Designing a minibinder against a Bacteroidota arsenate reductase

The target was an arsenate reductase from Bacteroidota, possibly a single domain of the protein. Enzymes of this kind reduce arsenate to arsenite.

Target sequence: MLTIYGIKNCDTMKKAFQWLEAKKIPYSFHNYKEAGIDKKTLDLWLKHFPTDKLINTKGTTYRALPDADKATIGNKAKAIQLMMARPSLIKRPVWDFGNGTFYLGWNQEELEGMI

The site comprised a strand running from target Thr101 to Leu104, the loop before it, the stretch around His48 and Lys53, and a helix bearing Glu109, Glu110, Gly113 and Met114. All structures and binding outcomes described here were computed, and none was measured.

The starting binder, 74 residues long: SRRRRRRRRYLRMFHRLVRRAREALRENPGDPELRRRFRRRLRRVARRLEGEGYYVNVTINRDGRVQMSLFFDQ

Predicted complex (target, then binder):
């Protein structure tokens, strides 16, 4: 079962939804803004993506962080706390295909090879 | 372009190899030699993808499950 994570009102997410619907691929959507993100899920993702790949360091949410918080993203436990407090720090979409396969971001050609 | 075609070829090789590993390990999940063989093959193709700018993580657990993750690191 495919689960896609992110924020609903984002151009990249809209492209992903449109593609999934056009291909008639069954999926669940987890909206960070409505549901947050828990530690168990972040622990799982960090087995696949290190914090410096999972956190969007080029985004406005990251750039608005205090310097002390930015300095802590190298510490896994503190990075998890930051991402739970501010899920907008997390790159989107995150794709969990339900079979041990994960993808981060949006590239239609690459995603077509994964379904 | 030539680079884009190369990336597609490596992606197809990698996904095909992951499928083969999952099929084989479903039948023999505890076989350590089978896990070692697929681990080596998968790591080899993953290094080619990394050379193309991808972040690739692939592991084979003791229970025979294949975990993989992919994104373009740019």
């Amino acid at each position: 079962m495919l689960t896609i994570y992110g924020i609903k009102n984002c151009d990249t997410m809209k492209k992903a939804f449109q593609w999934l619907e056009a291909k008639k691929i069954p999926y669940s959507f987890h909206n960070y803004k409505e549901a947050g993100i828990d530690k168990k899920t972040l622990d799982l993702w960090l087995k696949h993506f290190p914090t410096d790949k999972l956190i969007n360091t080029k985004g406005t949410t990251y750039r608005a962080l205090p310097d002390a918080d930015k300095a802590t993203i190298g510490n896994k436990a503190k990075a998890i706390q930051l991402m739970m407090a501010r899920p907008s720090l997390i790159k989107r979409p995150v794709w969990d295909f339900g079979n041990g396969t994960f993808y981060l971001g949006w590239n239609q050609e690459e995603l077509e090879g994964m379904i | 372009s030539r680079r884009r075609r190369r990336r597609r070829r490596y992606l197809r090789m990698f996904h095909r190899l992951v499928r083969r590993a999952r099929e084989a390990l479903r039948e023999n999940p505890g076989d350590p030699e089978l896990r070692r063989r697929f681990r080596r093959r998968l790591r080899r193709v993953a290094r080619r993808l990394e050379g193309e700018g991808y972040y690739v993580n692939v592991t084979i657990n003791r229970d025979g499950r294949v975990q993989m993750s992919l994104f373009f690191d740019q």

The binder's second strand paired with the target strand through the backbones of Met68 and Leu70. Its first strand lay by target Lys47 to Pro50, and its first helix reached the target helix and Asn99. A script chose the edits, making each mutant from the best design so far, the incumbent.

Mutant 1. With Gln67→Val + Met68→Gln, predicted engagement of the target waned. In the binder's second strand, Gln67 had only grazed the target, whereas Met68 had paired with target Gly100 and Phe102 and rested against Thr101. The mutant could not be placed reliably, so its contacts offered no explanation. The starting design stayed.

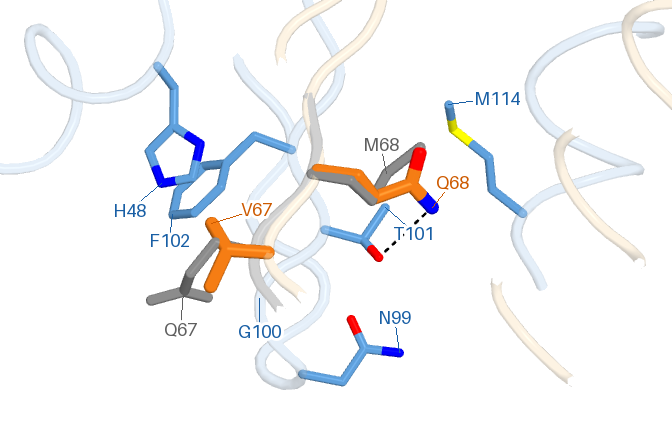
Gln67→Val + Met68→Gln near target His48, Thr101 and Phe102, with old side chains gray, new ones orange and target residues blue. Each close-up shows one of several predicted models, with close polar atoms joined by dashes; the text goes by what most predictions agree on, which may be fewer bonds.

Mutant 2. Following His15→Phe, the complex showed improved binding in the model. This first-helix position had touched target Met114, and the phenyl ring covered Gly113 as well. Glycine leaves a helix surface exposed, which probably suited a flat, nonpolar partner. Although binder Arg4 lost its salt bridge to target Glu109, the edit was kept.

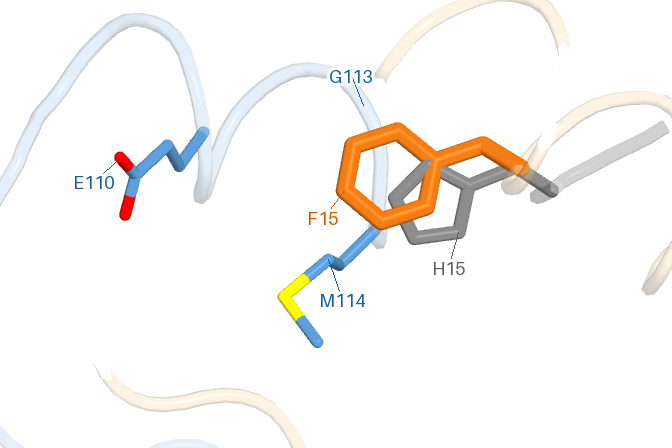
His15→Phe beside target Glu110, Gly113 and Met114.

Mutant 3. Versus the incumbent, Asn57→Ser + Gln67→Ser + Met68→Tyr was predicted to be the stronger binder. Ser57, in the first strand, gave up asparagine's hydrogen bond to the target Lys47 backbone, while Ser67 settled against Gly100. Tyr68 retained the packing on target Thr101 and Met114, and its backbone traded a bond with Gly100 for one with Thr101. No edit could be credited separately, and all three went forward.

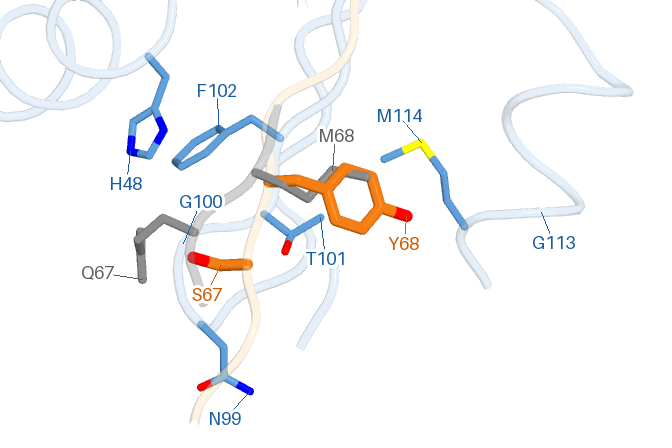
Gln67→Ser and Met68→Tyr among target His48, Gly100, Thr101 and Met114.

Mutant 4. Computed engagement by the Phe71→Gln variant weakened. The second-strand ring had lain among target Phe49, Lys53, Lys91 and Leu104. Glutamine hydrogen-bonded to the Lys53 backbone but packed only against Leu104, and in this setting the polar bond apparently did not repay the lost nonpolar contact. The edit was dropped.

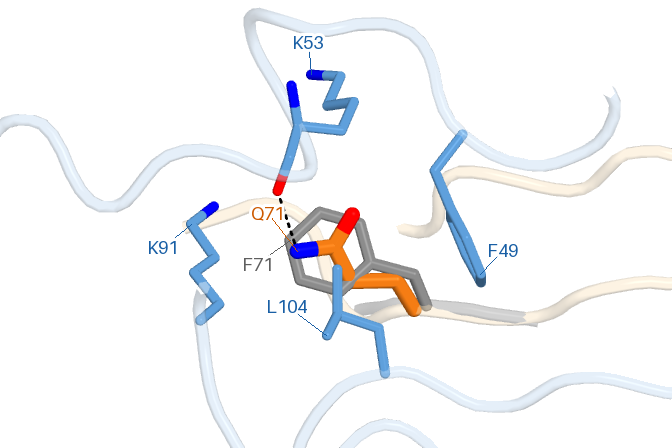
Phe71→Gln among target Phe49, Lys53, Lys91 and Leu104.

Mutant 5. After Ser69→Gly + Phe71→Gln, modelled binding improved, and both edits were adopted. Gly69, in the second strand, surrendered serine's hydrogen bond to target His48 and its contact with Phe49, while Gln71 again leaned on Leu104. Binder Tyr55 gained packing on target His48 and Lys53. Only the glycine distinguished this mutant from the previous one, so removing a side chain may have let the neighbors settle better.

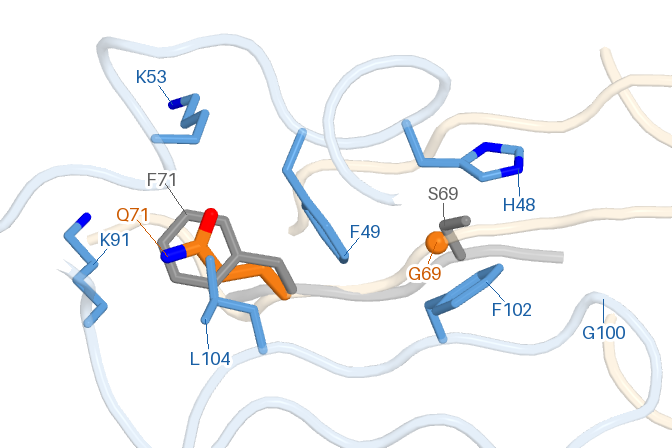
Ser69→Gly + Phe71→Gln near target His48, Phe49 and Leu104.

Mutant 6. Against the incumbent, Tyr68→Phe + Leu70→Phe was expected to be a far weaker binder, and it was discarded. Both positions kept their strand pairing, and Phe70 added target Glu110 and Met114 to leucine's contact with Tyr103. The contacts did not explain the loss, though crowding by the larger ring or the missing tyrosine hydroxyl might have contributed.

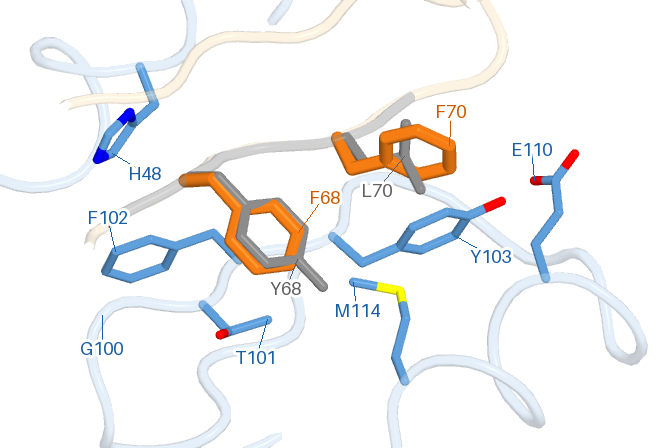
Tyr68→Phe + Leu70→Phe near target Thr101, Tyr103, Glu110 and Met114.

Mutant 7. With Arg22→Tyr, predicted engagement fell sharply. From the first helix, arginine had hydrogen-bonded to target Thr101 and the Asn99 backbone. Tyrosine found no lasting partner, and binder Ser67 also lost its bonds to target His48 and Gly100. Arginine's reach and multiple donor groups probably mattered here, and it was retained.

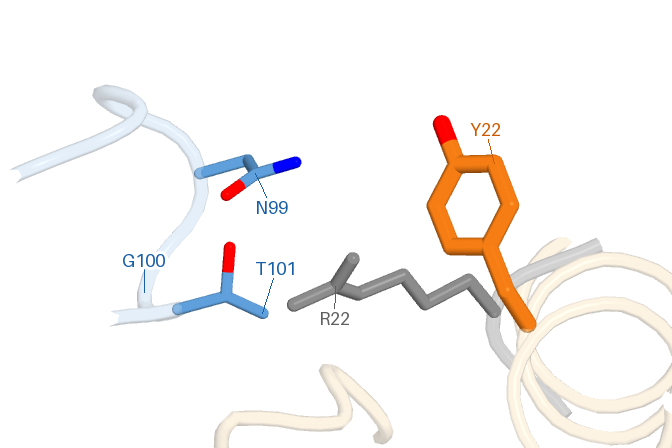
Arg22→Tyr beside target Asn99, Gly100 and Thr101.

Mutant 8. Following Arg8→Lys + Leu70→Glu, computed binding was severely impaired, and no dependable pose emerged. Arg8, in the first helix, had formed a salt bridge with target Glu109, and Leu70 had packed against Tyr103. Lysine preserved the charge, so a carboxylate in leucine's nonpolar seat was the likelier culprit, though it was not tested alone. Neither edit survived.

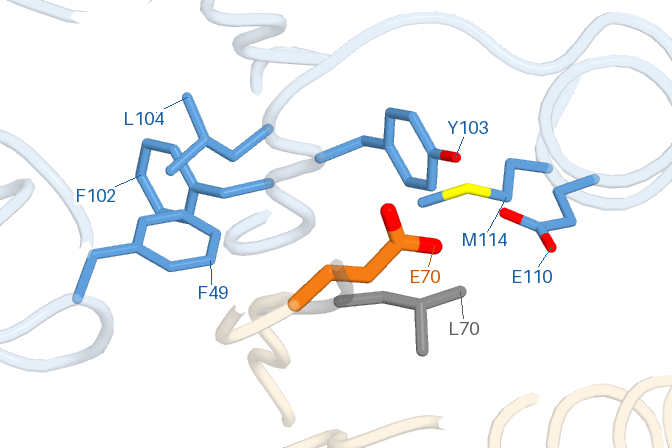
Leu70→Glu laid onto the incumbent's pose, near target Tyr103, Glu110 and Met114.

Mutant 9. The Tyr55→His variant was predicted to outperform the incumbent, and replaced it. The smaller first-strand ring stopped packing against target His48 but kept the hydrogen bond to its backbone, along with contacts to Phe49, Pro50 and Lys53. Binder Ser57 gained a bond to the target Lys47 backbone, suggesting that histidine let this strand sit more comfortably.

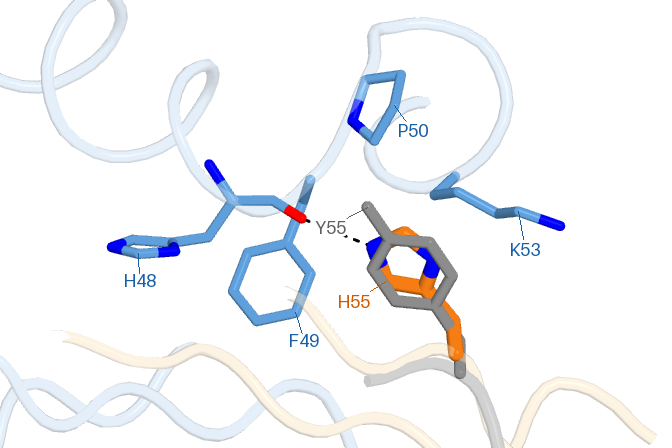
Tyr55→His against target His48, Phe49, Pro50 and Lys53.

Mutant 10. Modelled engagement by Leu70→Pro + Asp73→Glu dropped steeply, leaving no trustworthy pose. Leu70 had paired with target Phe102 and Leu104, and the loop residue Asp73 had formed a salt bridge with Lys53. Glutamate kept the charge, but proline lacks a backbone NH and probably disrupted the pairing. Both edits were rejected.

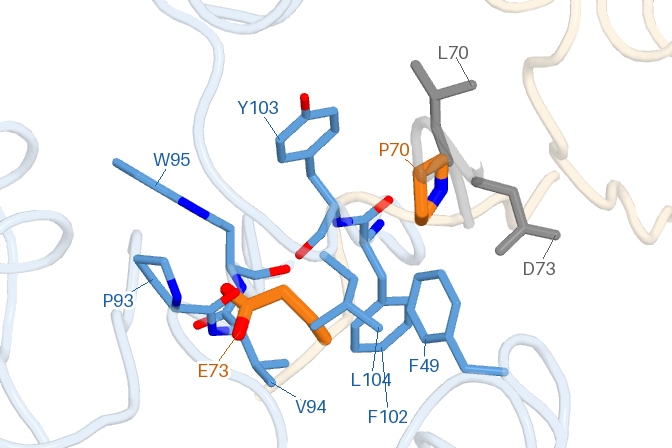
Leu70→Pro + Asp73→Glu laid onto the incumbent's pose, near target Phe102, Tyr103 and Leu104.

Mutant 11. After Arg4→Phe + Leu11→Ala, predicted binding was about unchanged. These first-helix positions lost, respectively, a salt bridge to target Glu109 and packing on Glu110. Binder Arg7 and Phe15 picked up contacts with target Glu110, which may have compensated. The incumbent stayed.

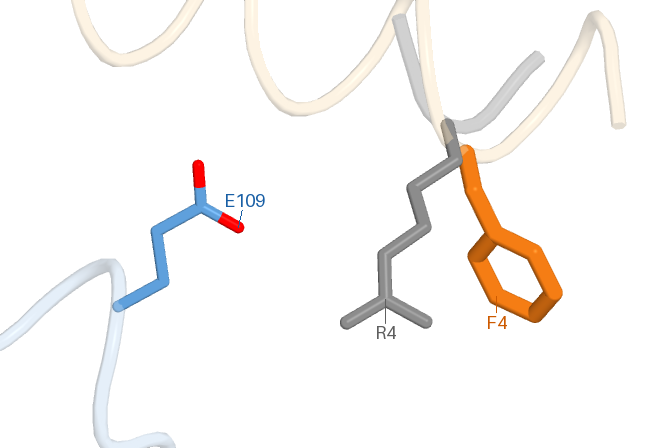
Arg4→Phe beside target Glu109.

Mutant 12. Relative to the incumbent, Arg22→Lys + Ser67→Pro + Asp73→Trp was modelled as much the weaker binder. Lys22 did not reproduce arginine's bonds to target Asn99 and Thr101, despite sharing its charge. Pro67 lost serine's bonds to target His48 and Gly100, and Trp73 merely brushed Lys53. With the blame impossible to divide, the whole set was discarded.

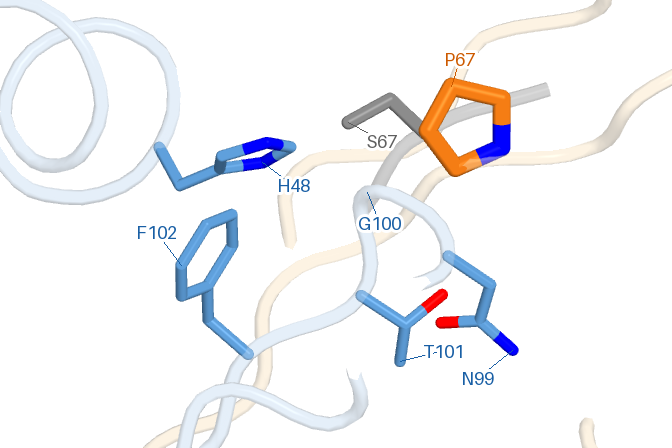
Ser67→Pro near target His48, Gly100 and Phe102.

Mutant 13. With Thr59→Leu, computed engagement persisted essentially unchanged. Threonine, in the first strand, had scarcely reached target His48, whereas leucine packed against it. Extra contact at this margin seemed to be worth little, and the edit was not kept.

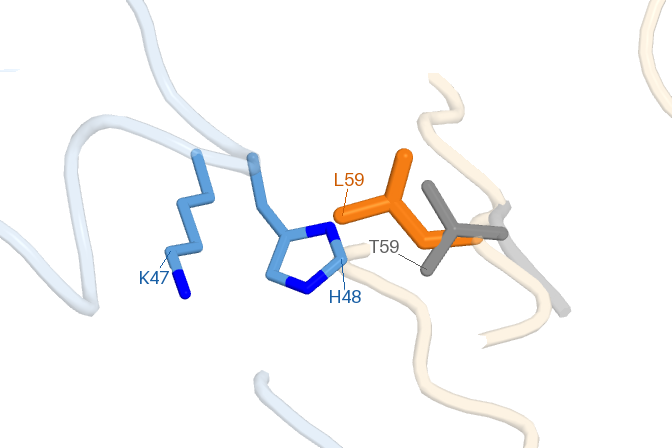
Thr59→Leu beside target Lys47 and His48.

Mutant 14. Following Ser57→Leu + Thr59→His, modelled binding stayed about the same. Leu57 lost serine's hydrogen bonds to target Lys47 and His48 but packed on His48 and Pro50. His59 took over the bond to the Lys47 backbone, so gains and losses plausibly cancelled. The incumbent remained.

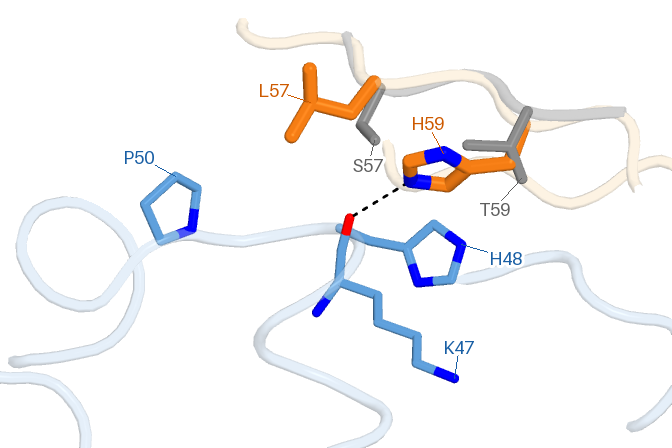
Ser57→Leu + Thr59→His near target Lys47, His48 and Pro50.

Mutant 15. Versus the incumbent, Arg22→Gln + Gly69→His was predicted to bind far more weakly, and it had no reliable pose. Glutamine may have been too short to bridge target Asn99 and Thr101 as arginine had. Histidine also added bulk where glycine had lightly touched target His48, Phe49 and Phe102. Either could have been responsible, and neither was kept.

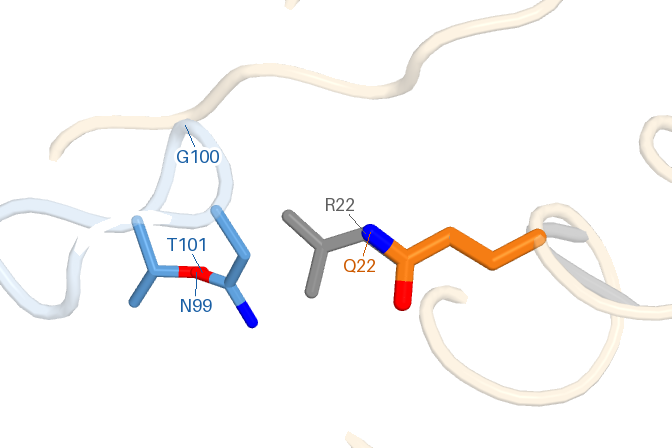
Arg22→Gln laid onto the incumbent's pose, beside target Asn99, Gly100 and Thr101.

Mutant 16. Predicted engagement by Phe72→Arg + Asp73→Leu intensified. At the end of the second strand, phenylalanine had hardly met target Glu110, whereas arginine packed against it and formed a salt bridge. Leu73 gave up the salt bridge to target Lys53 but still lay against that side chain. The new charge pair was a plausible source of the gain, though the edits were tested only together. Both were carried forward.

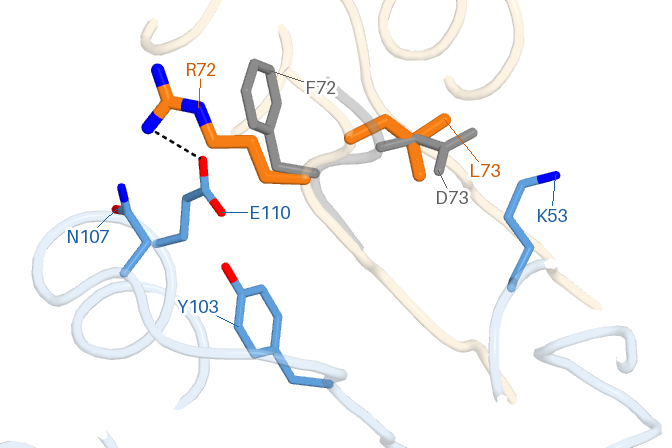
Phe72→Arg + Asp73→Leu near target Lys53, Tyr103 and Glu110.

Mutant 17. After Leu11→His + Arg22→Leu, computed binding was impaired. His11 added a hydrogen bond to the target Glu110 backbone and contact with Gly113, which binder Phe15 ceased to touch. Leu22 could not replace arginine's bonds to target Asn99 and Thr101, a loss that probably outweighed the additions. The pair was dropped.

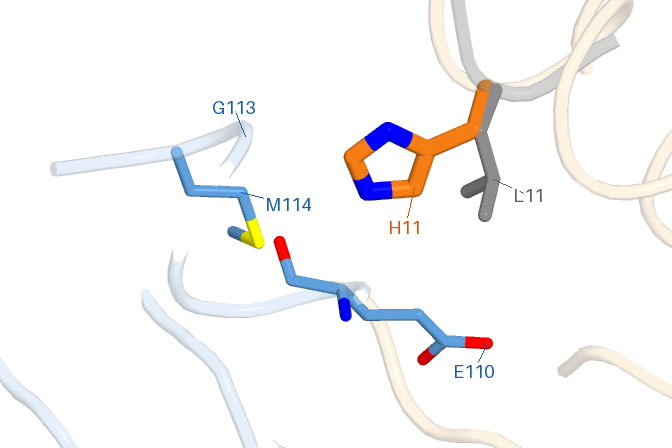
Leu11→His beside target Glu110, Gly113 and Met114.

Mutant 18. Compared with the incumbent, Phe15→Gln + Ser67→Val + Arg72→Phe was expected to be the weaker binder. Gln15 bonded to the target Gly113 backbone but left Met114. Val67 kept packing without serine's hydrogen bonds, and Phe72 forfeited the salt bridge to target Glu110. Any of these losses could have mattered, and no edit was retained.

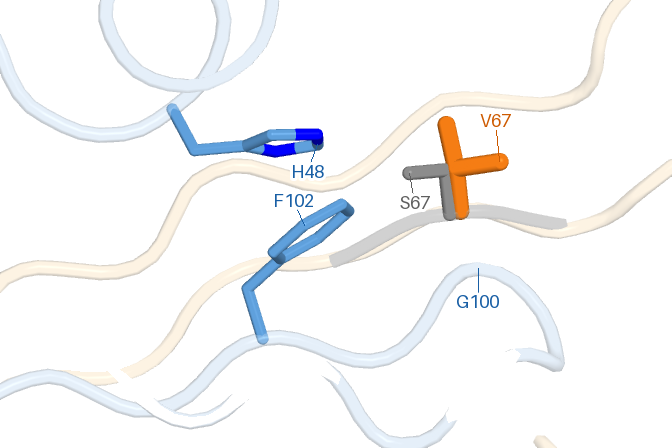
Ser67→Val near target His48, Gly100 and Phe102.

Mutant 19. With Ser67→Asn + Tyr68→Lys, modelled engagement waned. Asn67 still touched target Gly100 but no longer bonded to it or to His48. Lys68 preserved the strand pairing yet lost contact with target Met114, suggesting that backbone bonds were only part of what these positions supplied. The incumbent stood.

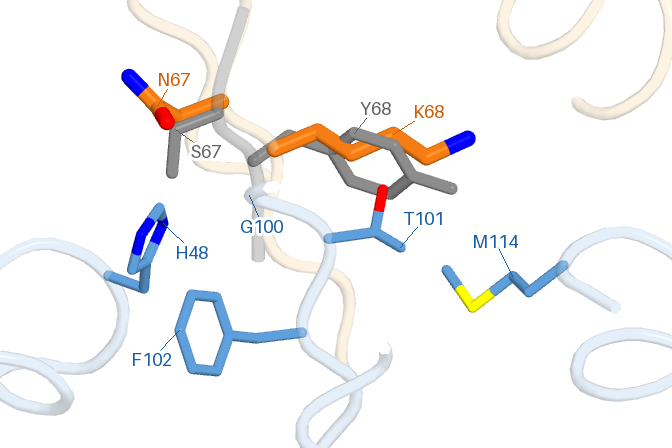
Ser67→Asn + Tyr68→Lys near target His48, Gly100, Thr101 and Met114.

The best design overall was mutant 16, with a confidently modelled interface and far better predicted binding than the start. It carried His15→Phe + Tyr55→His + Asn57→Ser + Gln67→Ser + Met68→Tyr + Ser69→Gly + Phe71→Gln + Phe72→Arg + Asp73→Leu.

Final sequence: SRRRRRRRRYLRMFFRLVRRAREALRENPGDPELRRRFRRRLRRVARRLEGEGYHVSVTINRDGRVSYGLQRLQ

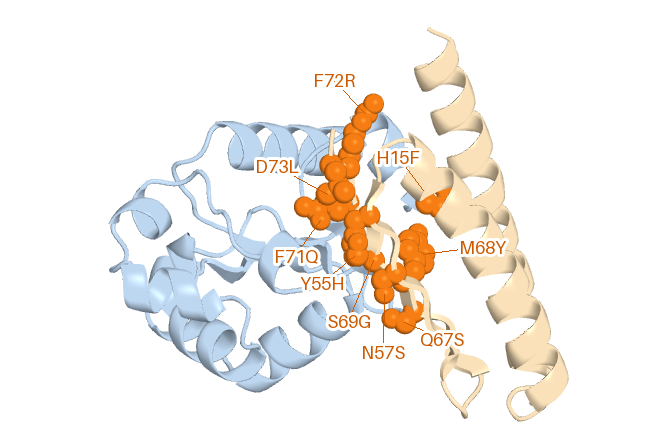
The whole final complex, target pale blue and binder pale orange, with side chains that differ from the start as orange spheres.

For this target, the predictions favored a binder strand paired with target Gly100 to Leu104, carrying tyrosine at binder position 68 against target Thr101 and Met114, and leucine at 70 against Tyr103. Small residues suited the positions alongside: serine at 67 for hydrogen bonding, and glycine at 69 when combined with Gln71.

Around that strand, they favored binder Phe15 over target Gly113 and Met114, and the compact ring of binder His55 by target His48 to Lys53. The preferred design also used binder Arg22 to bond with target Asn99 and Thr101, and binder Arg8 and Arg72 to meet target Glu109 and Glu110. Binder positions 4, 11, 57 and 59 appeared more tolerant.

The predictions argued against replacing binder Arg22, as every mutant that did so fared worse. On evidence from combined edits only, they also disfavored proline in the pairing strand, a charge or an aromatic ring at 70, and the loss of serine at 67 or tyrosine at 68.